An arginine at the end of a helix is the residue to watch here. It offers a long, positively charged side chain, with a methionine and a phenylalanine as its neighbours in sequence and acidic glutamates close by. What should a binder bring to meet it?

The arginine belongs to a bacterial acyltransferase, or perhaps one domain of it, from a family of enzymes that move acyl groups between molecules. The binder is a nanobody, a single antibody domain that reaches its target mainly through three loops, CDR1 to CDR3. Both chains are numbered sequentially from their first residue. Every structure and every verdict on binding below is computed; nothing here has been measured.

Target, the acyltransferase: MVEGILRHVRYRLWAMQQYPDPELLYARGGIGDVVRHLAECNSAERTKEILMRFGARIDPEALPIGPRLSLHEVQDDFRNLSVGRSAHVGREVFLDLSDEIVVEDSVTIGMRSILLTHLNLGEGYPDKPLARIFRASTAPIVLRRGCSLGAGVIVLKGVSIGEDSVIGAGVVVSRSVPPRTVVNSTQARPDVRIADRWFERASGRK
Starting nanobody: EVQLVESGGGLVQAGGSLRLSCVASGITLSPYGAAWYRQPPGNERDWVATINYVKIQYADSVKGRFTVSRDNAKNTLYLQMNSLEPEDTATYYCWDLDAKIWGQGTLVTVSS

Structure prediction before any mutation:
């Protein structure tokens, strides 16, 4: 029946728009178009497949990766990313691939965490004197077997997080962490209270 | 119905060579995303080499000694292993991104 054929064609056209062939993306706009697609991709399985197809060393038995990964400073392929067996990279994680990011077996990276492998305070832009003092640099990140990062963790360049360590949500990790260590998040504390006199003057209330 | 079958393993002396084959049936091997892994006795599986869209990648421990190739007419992935060392002793597996399955493995033993 013609209606069944037309419905199938319409579905396939919709699917092609949602799941473009990543090799065609690469042919048209290089790795940059693949990176853009991964940022908009809602499938962890497709994310893993695309990463593997374009050079990331992802163990076939890795847990879901992404989706909606942000990948920055990618040159020609994803060679700077490796993900081990039973490792999980949460949704909306940001991976700076200026240098290697090594995610060993059984690691968990909580959603929206940020892994930064470079520092650049504005080299090449005008009026950036700090860039002349603090030169741009890269260094790898290594997440050792079994460590766990909570949601929204920021890992700075050159950090190694030891085996089976736990990083609390929202922590900024600026120095390497030994094995089997818990790094807790820091609770916020008040710095300044609004003086009663200022509030009364501004609001007319006590 | 879909299978990957490795062959070509055996006993070889250090410094020797072997060529492993991985034949796919029931599916065409992915042109990009085919890989070799190995599992040394008593150890976990290690990555060896991958054909990806951009290039062929090798583990540092085998770079310069191992070469991946494929024969599309035979639906076969190859691993040419030269200058074998005792540390290369392992069961070798192929894996294909489109099939998403492992082969049954072929044992390579390198003696001193």
């Amino acid at each position: 029946m013609v209606e069944g054929i037309l419905r199938h064609v319409r579905y396939r056209l919709w699917a092609m728009q949602q799941y473009p062939d990543p090799e065609l993306l690469y042919a048209r706009g290089g790795i940059g178009d693949v990176v853009r697609h991964l940022a908009e991709c809602n499938s962890a399985e497709r994310t893993k497949e695309i990463l593997m197809r374009f050079g990331a060393r992802i163990d076939p038995e890795a847990l879901p990766i992404g989706p909606r990964l942000s990948l920055h400073e990618v040159q020609d392929d994803f060679r700077n990313l490796s993900v081990g067996r039973s490792a999980h990279v949460g949704r909306e994680v940001f991976l700076d691939l200026s240098d290697e990011i090594v995610v060993e077996d059984s690691v968990t990276i909580g959603m929206r965490s940020i892994l930064l492998t470079h520092l650049n305070l504005g080299e090449g832009y005008p009026d950036k004197p700090l860039a002349r003092i603090f030169r741009a640099s890269t260094a790898p990140i290594v997440l050792r077997r079994g460590c766990s990062l909570g949601a929204g963790v920021i890992v700075l360049k050159g950090v190694s997080i030891g085996e089976d360590s736990v990083i609390g949500a929202g922590v900024v990790v600026s120095r390497s962490v030994p094995p089997r260590t818990v790094v807790n998040s820091t609770q916020a504390r008040p710095d300044v209270r609004i003086a009663d006199r200022w509030f009364e003057r501004a609001s007319g209330r006590k | 119905e879909v299978q990957l079958v490795e062959s070509g393993g055996g006993l070889v002396q250090a410094g020797g060579s072997l060529r492993l084959s991985c034949v796919a049936s029931g599916i065409t091997l992915s042109p990009y995303g085919a890989a070799w892994y190995r599992q040394p006795p008593g150890n976990e599986r290690d990555w060896v080499a991958t054909i990806n869209y951009v290039k062929i990648q090798y583990a540092d421990s085998v770079k310069g000694r191992f070469t991946v190739s494929r024969d599309n007419a035979k639906n076969t992935l190859y691993l040419q292993m030269n200058s074998l060392e005792p540390e290369d002793t392992a069961t070798y597996y192929c894996w294909d991104l489109d099939a998403k399955i492992w082969g049954q493995g072929t044992l390579v033993t390198v003696s001193s």

The arginine is the target's Arg53. In the starting model, four binder residues meet it: Tyr32 in CDR1, Tyr53 in CDR2, and Leu97 and Asp98 in CDR3. Around this centre, the binder's Lys55 lies near the target's Arg79, its Lys100 pairs with the target's Glu49, and its Trp95 rests on the target's Met52 and Pro60. Each round changes one or two binder residues in the current lead, which at first is the starting nanobody.

## Round 1: L97N + D98W

Can the tip of CDR3 swap its chemistry? The binder's Leu97 lies against the target's Glu49, Met52 and Arg53, while its neighbour Asp98 forms a salt bridge with that same Arg53. The changes put a polar side chain at 97 and a large aromatic one at 98.

Prediction: predicted affinity decreases sharply, and the current lead stays. The model offers no trustworthy placement for either new residue. A likely factor is the loss of the negative charge facing the target's arginine, but the two changes come together and cannot be told apart.

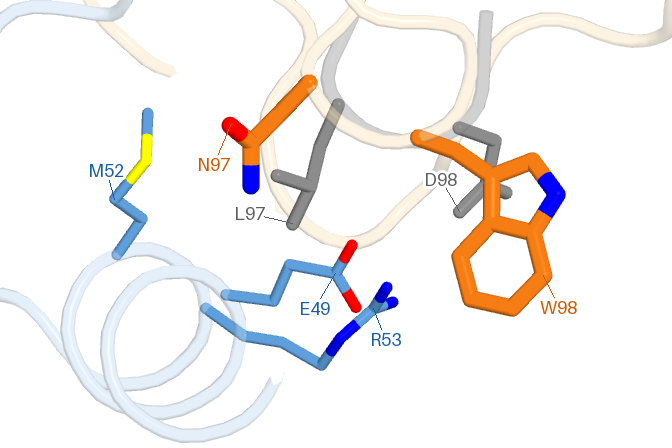
L97N + D98W laid onto the earlier design's pose, with the old side chains in gray, the new ones in orange and the target's Glu49, Met52 and Arg53 in blue. Each close-up shows one of several predicted models, with close polar atoms joined by dashes; the text follows the consensus of the predictions, so the two can differ.

## Round 2: Y32H

What if one ring replaces another in CDR1? The binder's Tyr32 rests on the target's Glu23, and its backbone hydrogen-bonds to the target's Arg53. Histidine keeps a ring, though a smaller one.

Prediction: a sharp decrease in predicted affinity, so the lead is unchanged. No reliable pose emerges for His32. Perhaps the smaller ring covers Glu23 less well, though without a dependable model this remains a guess.

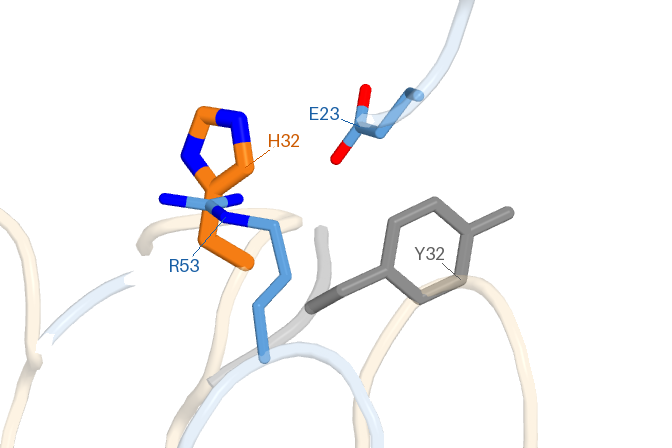
Y32H laid onto the earlier design's pose, near the target's Glu23 and Arg53.

## Round 3: L29I + Y53S

Does the centre of CDR2 need a large aromatic residue? The binder's Tyr53 touches the target's Glu23, Tyr26, Arg53 and Phe54, and also shares a backbone-to-backbone hydrogen bond with Arg53. Serine is far smaller. The second change, at Leu29 in CDR1, alters a residue with no steady contact to the target.

Prediction: predicted affinity increases, and both changes carry forward into the new lead. Ser53 keeps the backbone pairing, and its side chain hydrogen-bonds to the target's Glu23 and to the backbone of Arg53, while still touching Phe54. Nearby, the binder's Tyr32 and Asn52 now rest on Arg53. A small polar side chain plausibly suits this spot, yet L29I was never tested apart, so the credit stays shared. Ile29, like Leu29, makes no steady contact.

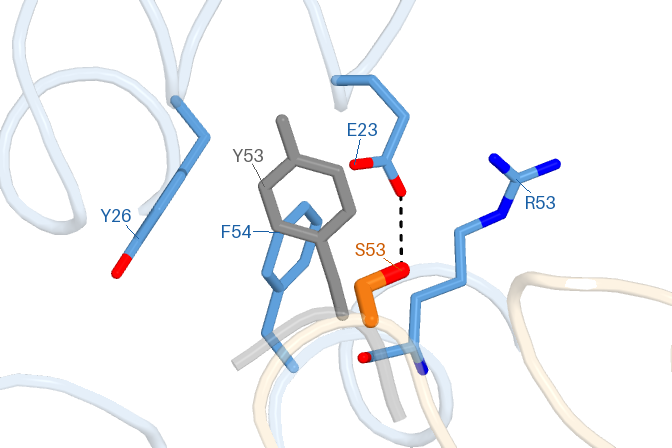
Y53S beside the target's Glu23, Tyr26, Arg53 and Phe54.

## Round 4: N52L + K100H

How much do two polar positions matter when both change at once? In the lead, the binder's Asn52 in CDR2 lies against the target's Arg53. Its Lys100 in CDR3 touches the target's Glu49 and forms a salt bridge with it. The newcomers are a greasy leucine and a histidine.

Prediction: predicted affinity falls a long way, and the lead holds. Neither new side chain can be placed with confidence. Histidine is a weaker source of positive charge than lysine, which may cost the pairing with Glu49, but this round alone cannot divide the blame.

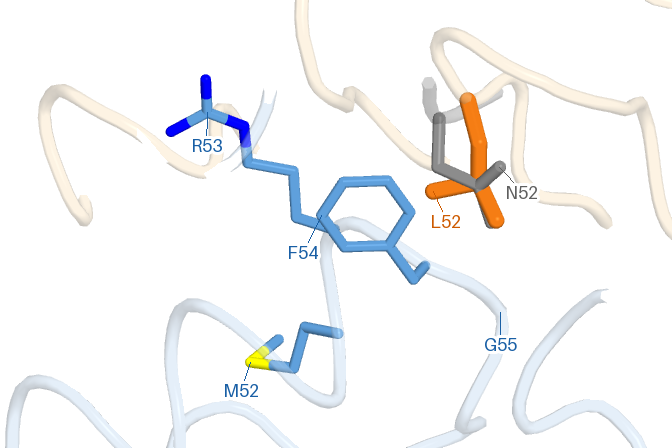
N52L near the target's Met52, Arg53, Phe54 and Gly55.

## Round 5: K55L

Is a lysine near an arginine a flaw worth removing? The binder's Lys55 sits close to the target's Arg79, a like charge, but it also forms a salt bridge with the target's Asp77. Leucine removes both the repulsion and the attraction.

Prediction: the change brings a sharp decrease in predicted affinity, and Lys55 remains. Leu55 has no dependable pose. The likeliest reading is that the attraction to Asp77 is worth more than the nearby repulsion costs.

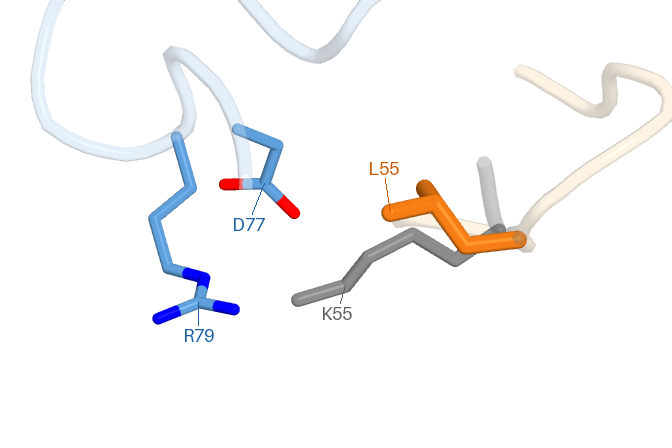
K55L laid onto the earlier design's pose, between the target's Asp77 and Arg79.

## Round 6: S53D

If the target's Arg53 is positive, would an acid at the binder's position 53 serve better than serine? Ser53 currently hydrogen-bonds to the target's Glu23 and to the backbone of Arg53, pairs with Arg53 backbone to backbone, and touches Phe54.

Prediction: predicted affinity decreases sharply, and serine stays in the lead. The model settles on no convincing position for Asp53. The target's Glu23 is a probable obstacle, because it would face a second negative charge where serine offers a neutral partner.

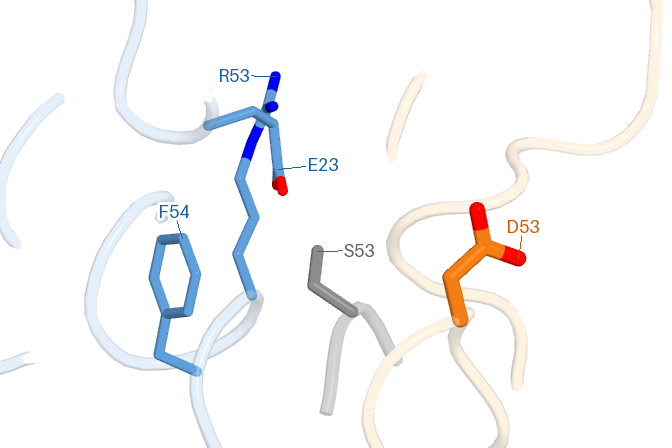
S53D laid onto the earlier design's pose, among the target's Glu23, Arg53 and Phe54.

## Round 7: V54N

What does the next CDR2 position ask for? The binder's Val54 lies against the target's Phe54 and Asp77, one greasy and one charged. Asparagine is close to valine in size but polar.

Prediction: down goes predicted affinity, again by a large margin, and the lead keeps valine. Asn54 has no pose worth trusting. A polar side chain is probably a poor match for the target's phenylalanine.

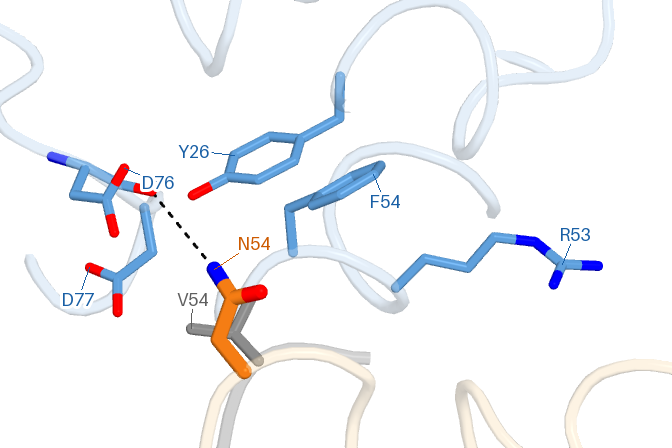
V54N near the target's Tyr26, Arg53, Phe54, Asp76 and Asp77.

## Round 8: S53T + L97W

Can both loops take something bigger? Threonine adds one methyl group to the binder's Ser53, whose hydrogen bonds reach the target's Glu23 and Arg53. Tryptophan replaces the binder's Leu97, which touches the target's Glu49, Met52 and Arg53.

Prediction: this pair sends predicted affinity sharply lower, and neither change is kept. Thr53 reproduces all of serine's contacts. Trp97 keeps Met52 but exchanges Glu49 and Arg53 for the target's Ile58, Asp59 and Pro60. The visible disturbance is therefore at 97, where tryptophan's bulk may be the trouble, though the pair was not separated.

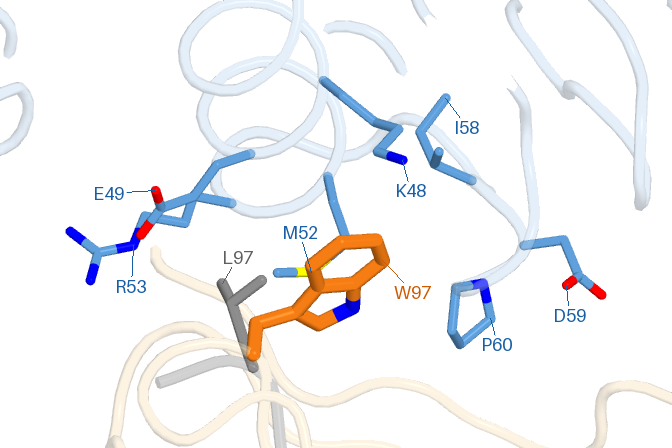
L97W beside the target's Lys48, Glu49, Met52, Arg53, Ile58, Asp59 and Pro60.

## Round 9: S53G

Is the backbone at the binder's position 53 enough by itself? Glycine could in principle keep the backbone pairing with the target's Arg53, but it has no side chain to hydrogen-bond to Glu23 or to touch Phe54.

Prediction: a sharp drop in predicted affinity, with serine retained. Gly53 yields no confident placement. Losing the side chain's hydrogen bonds is the simplest explanation, and glycine's added flexibility may contribute.

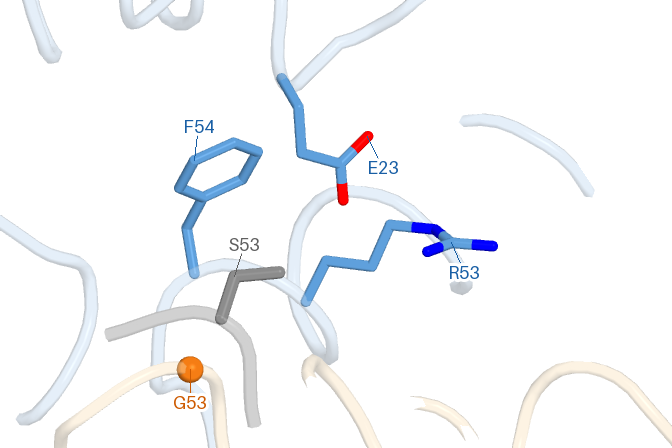
S53G near the target's Glu23, Arg53 and Phe54.

## Round 10: V54L

What if the binder's position 54 stays greasy but grows? Val54 touches the target's Phe54 and Asp77. Leucine is one carbon larger.

Prediction: predicted affinity increases, and V54L joins the current lead. Leu54 keeps its hold on the target's Phe54 and adds Tyr26, while the contact with Asp77 drops out of the model. The larger greasy surface probably suits these two aromatic residues.

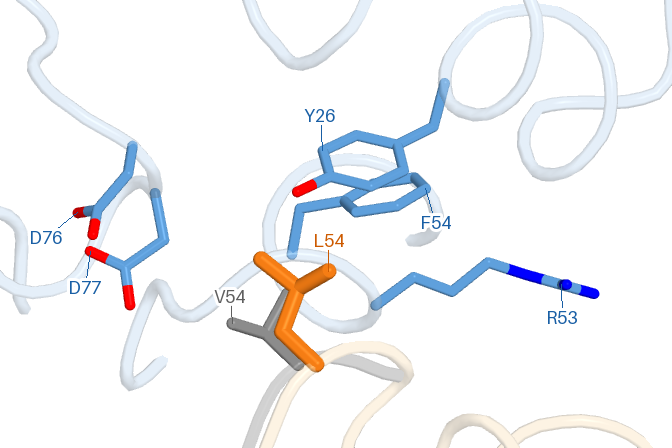
V54L with the target's Tyr26, Arg53, Phe54, Asp76 and Asp77.

## Round 11: N52L

What does this change do on its own, without K100H? The binder's Asn52 still rests against the target's Arg53, and leucine would swap its polar side chain for a greasy one.

Prediction: predicted affinity decreases sharply, leaving the lead as it was. Leu52 cannot be placed reliably. So N52L is predicted to be harmful by itself, perhaps because leucine is a less suitable neighbour for a charged arginine. The part played by K100H in the earlier pair remains unknown.

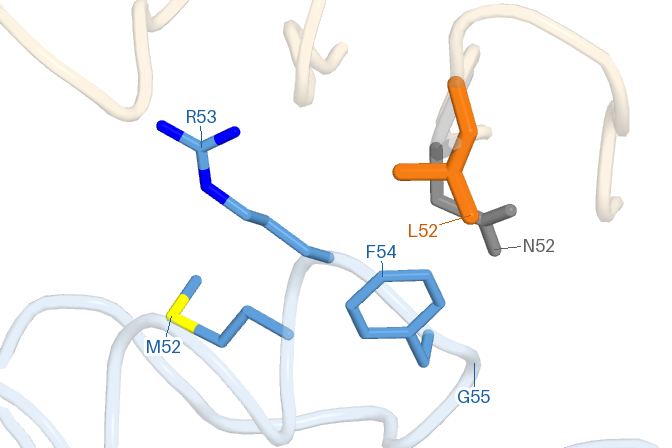
N52L laid onto the earlier design's pose, near the target's Met52, Arg53, Phe54 and Gly55.

## Round 12: Y32F + L97F

Can the binder do without Tyr32's hydroxyl group while taking a ring at 97? Tyr32 touches the target's Glu23 and Arg53, and Leu97 touches Glu49 and Met52.

Prediction: with both changes in place, predicted affinity goes down steeply, and the lead survives. Phe32 keeps Glu23 but loses Arg53. Phe97 keeps Met52 but loses Glu49, and the binder's Trp95 also lets go of Met52. The bulkier ring at 97 may disturb its surroundings, but the two changes cannot be judged separately.

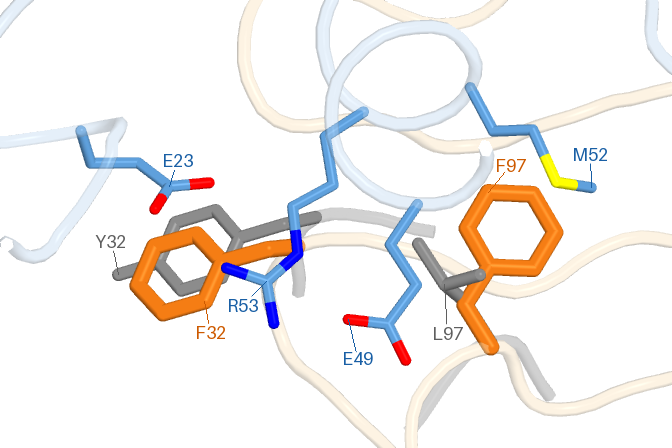
Y32F + L97F around the target's Glu23, Glu49, Met52 and Arg53.

## Round 13: K100P

Does CDR3 need its lysine? In the current lead, the binder's Lys100 is modelled against the target's Glu45. Proline is uncharged and stiffens the backbone.

Prediction: predicted affinity decreases, plainly but less severely than in the other setbacks so far, and lysine stays. Pro100 makes no steady contact, although the binder's Trp102 gains a hydrogen bond to the target's Glu61. Losing a positive charge in an acidic neighbourhood is the likely cost.

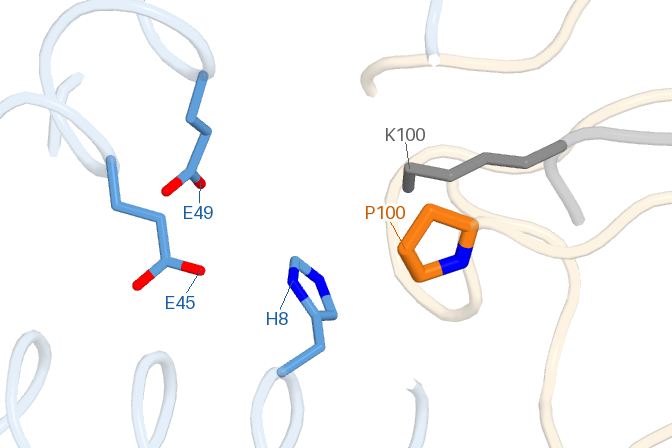
K100P near the target's His8, Glu45 and Glu49.

## Round 14: G33Y

Could a silent position be put to work? The binder's Gly33 in CDR1 has no steady contact with the target. Tyrosine would add a large aromatic side chain.

Prediction: predicted affinity increases, and G33Y enters the lead. Tyr33 rests on the target's Met52. Leu97 shifts its contact from Met52 to Arg53, Trp102 hydrogen-bonds to the target's Glu61, and Gln57 no longer lies against Gly55. An aromatic ring on methionine is a favourable pairing, and probably part of the gain.

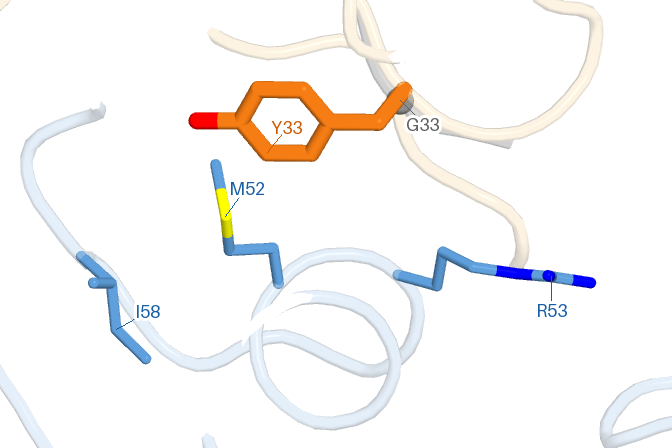
G33Y beside the target's Met52, Arg53 and Ile58.

## Round 15: Y33K

Is it the ring at 33 that counts, or simply a long side chain? The binder's Tyr33 covers the target's Met52. Lysine is long too, but charged and without a ring.

Prediction: here predicted affinity decreases sharply, and Tyr33 stays. Lys33 finds no dependable pose. A charged side chain is likely a poorer partner for methionine than an aromatic one.

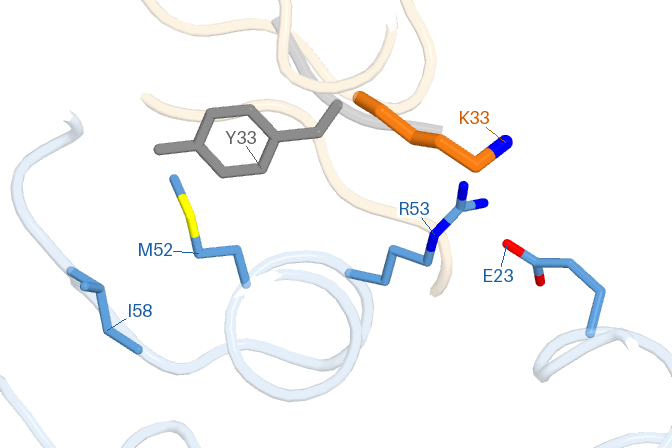
Y33K near the target's Glu23, Met52, Arg53 and Ile58.

## Where the design ends

The overall best is the lead from G33Y, carrying L29I + G33Y + Y53S + V54L. Its predicted affinity is far higher than that of the starting nanobody, and its modelled interface is confident.

Final nanobody: EVQLVESGGGLVQAGGSLRLSCVASGITISPYYAAWYRQPPGNERDWVATINSLKIQYADSVKGRFTVSRDNAKNTLYLQMNSLEPEDTATYYCWDLDAKIWGQGTLVTVSS

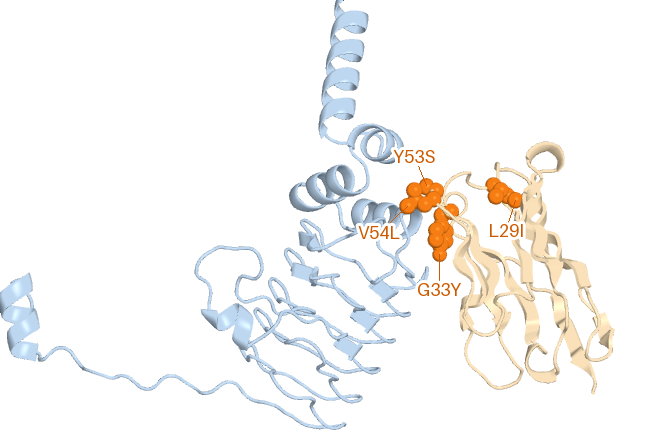
The whole final complex, with the target in pale blue, the binder in pale orange and the side chains that differ from the start as orange spheres.

## What this target wants from a binder

Around the target's Arg53, the predictions favor a small, polar CDR2 residue at binder position 53. Serine does well there, while aspartate and glycine do not; threonine keeps the contacts but was tried only alongside L97W. Asparagine at 52 is also favored over leucine.

Beside it, position 54 wants a greasy side chain for the target's Tyr26 and Phe54: leucine over valine, and not asparagine. Position 55 wants a positive charge for Asp77, even with Arg79 nearby. Lysine at 100 suits the acidic patch of Glu45 and Glu49, and proline is best avoided.

In CDR1, position 33 favors tyrosine over glycine or lysine to cover the target's Met52. Tyrosine at 32 is favored over histidine, while phenylalanine there remains unresolved. At 97, every replacement for leucine came with a second change, so keeping leucine is the cautious choice, not a proven rule. The same caution applies to Asp98 and to L29I.

The broad lesson is to match each neighbour: small and polar beside Arg53, greasy against the aromatics, aromatic on the methionine, and positive toward the acids.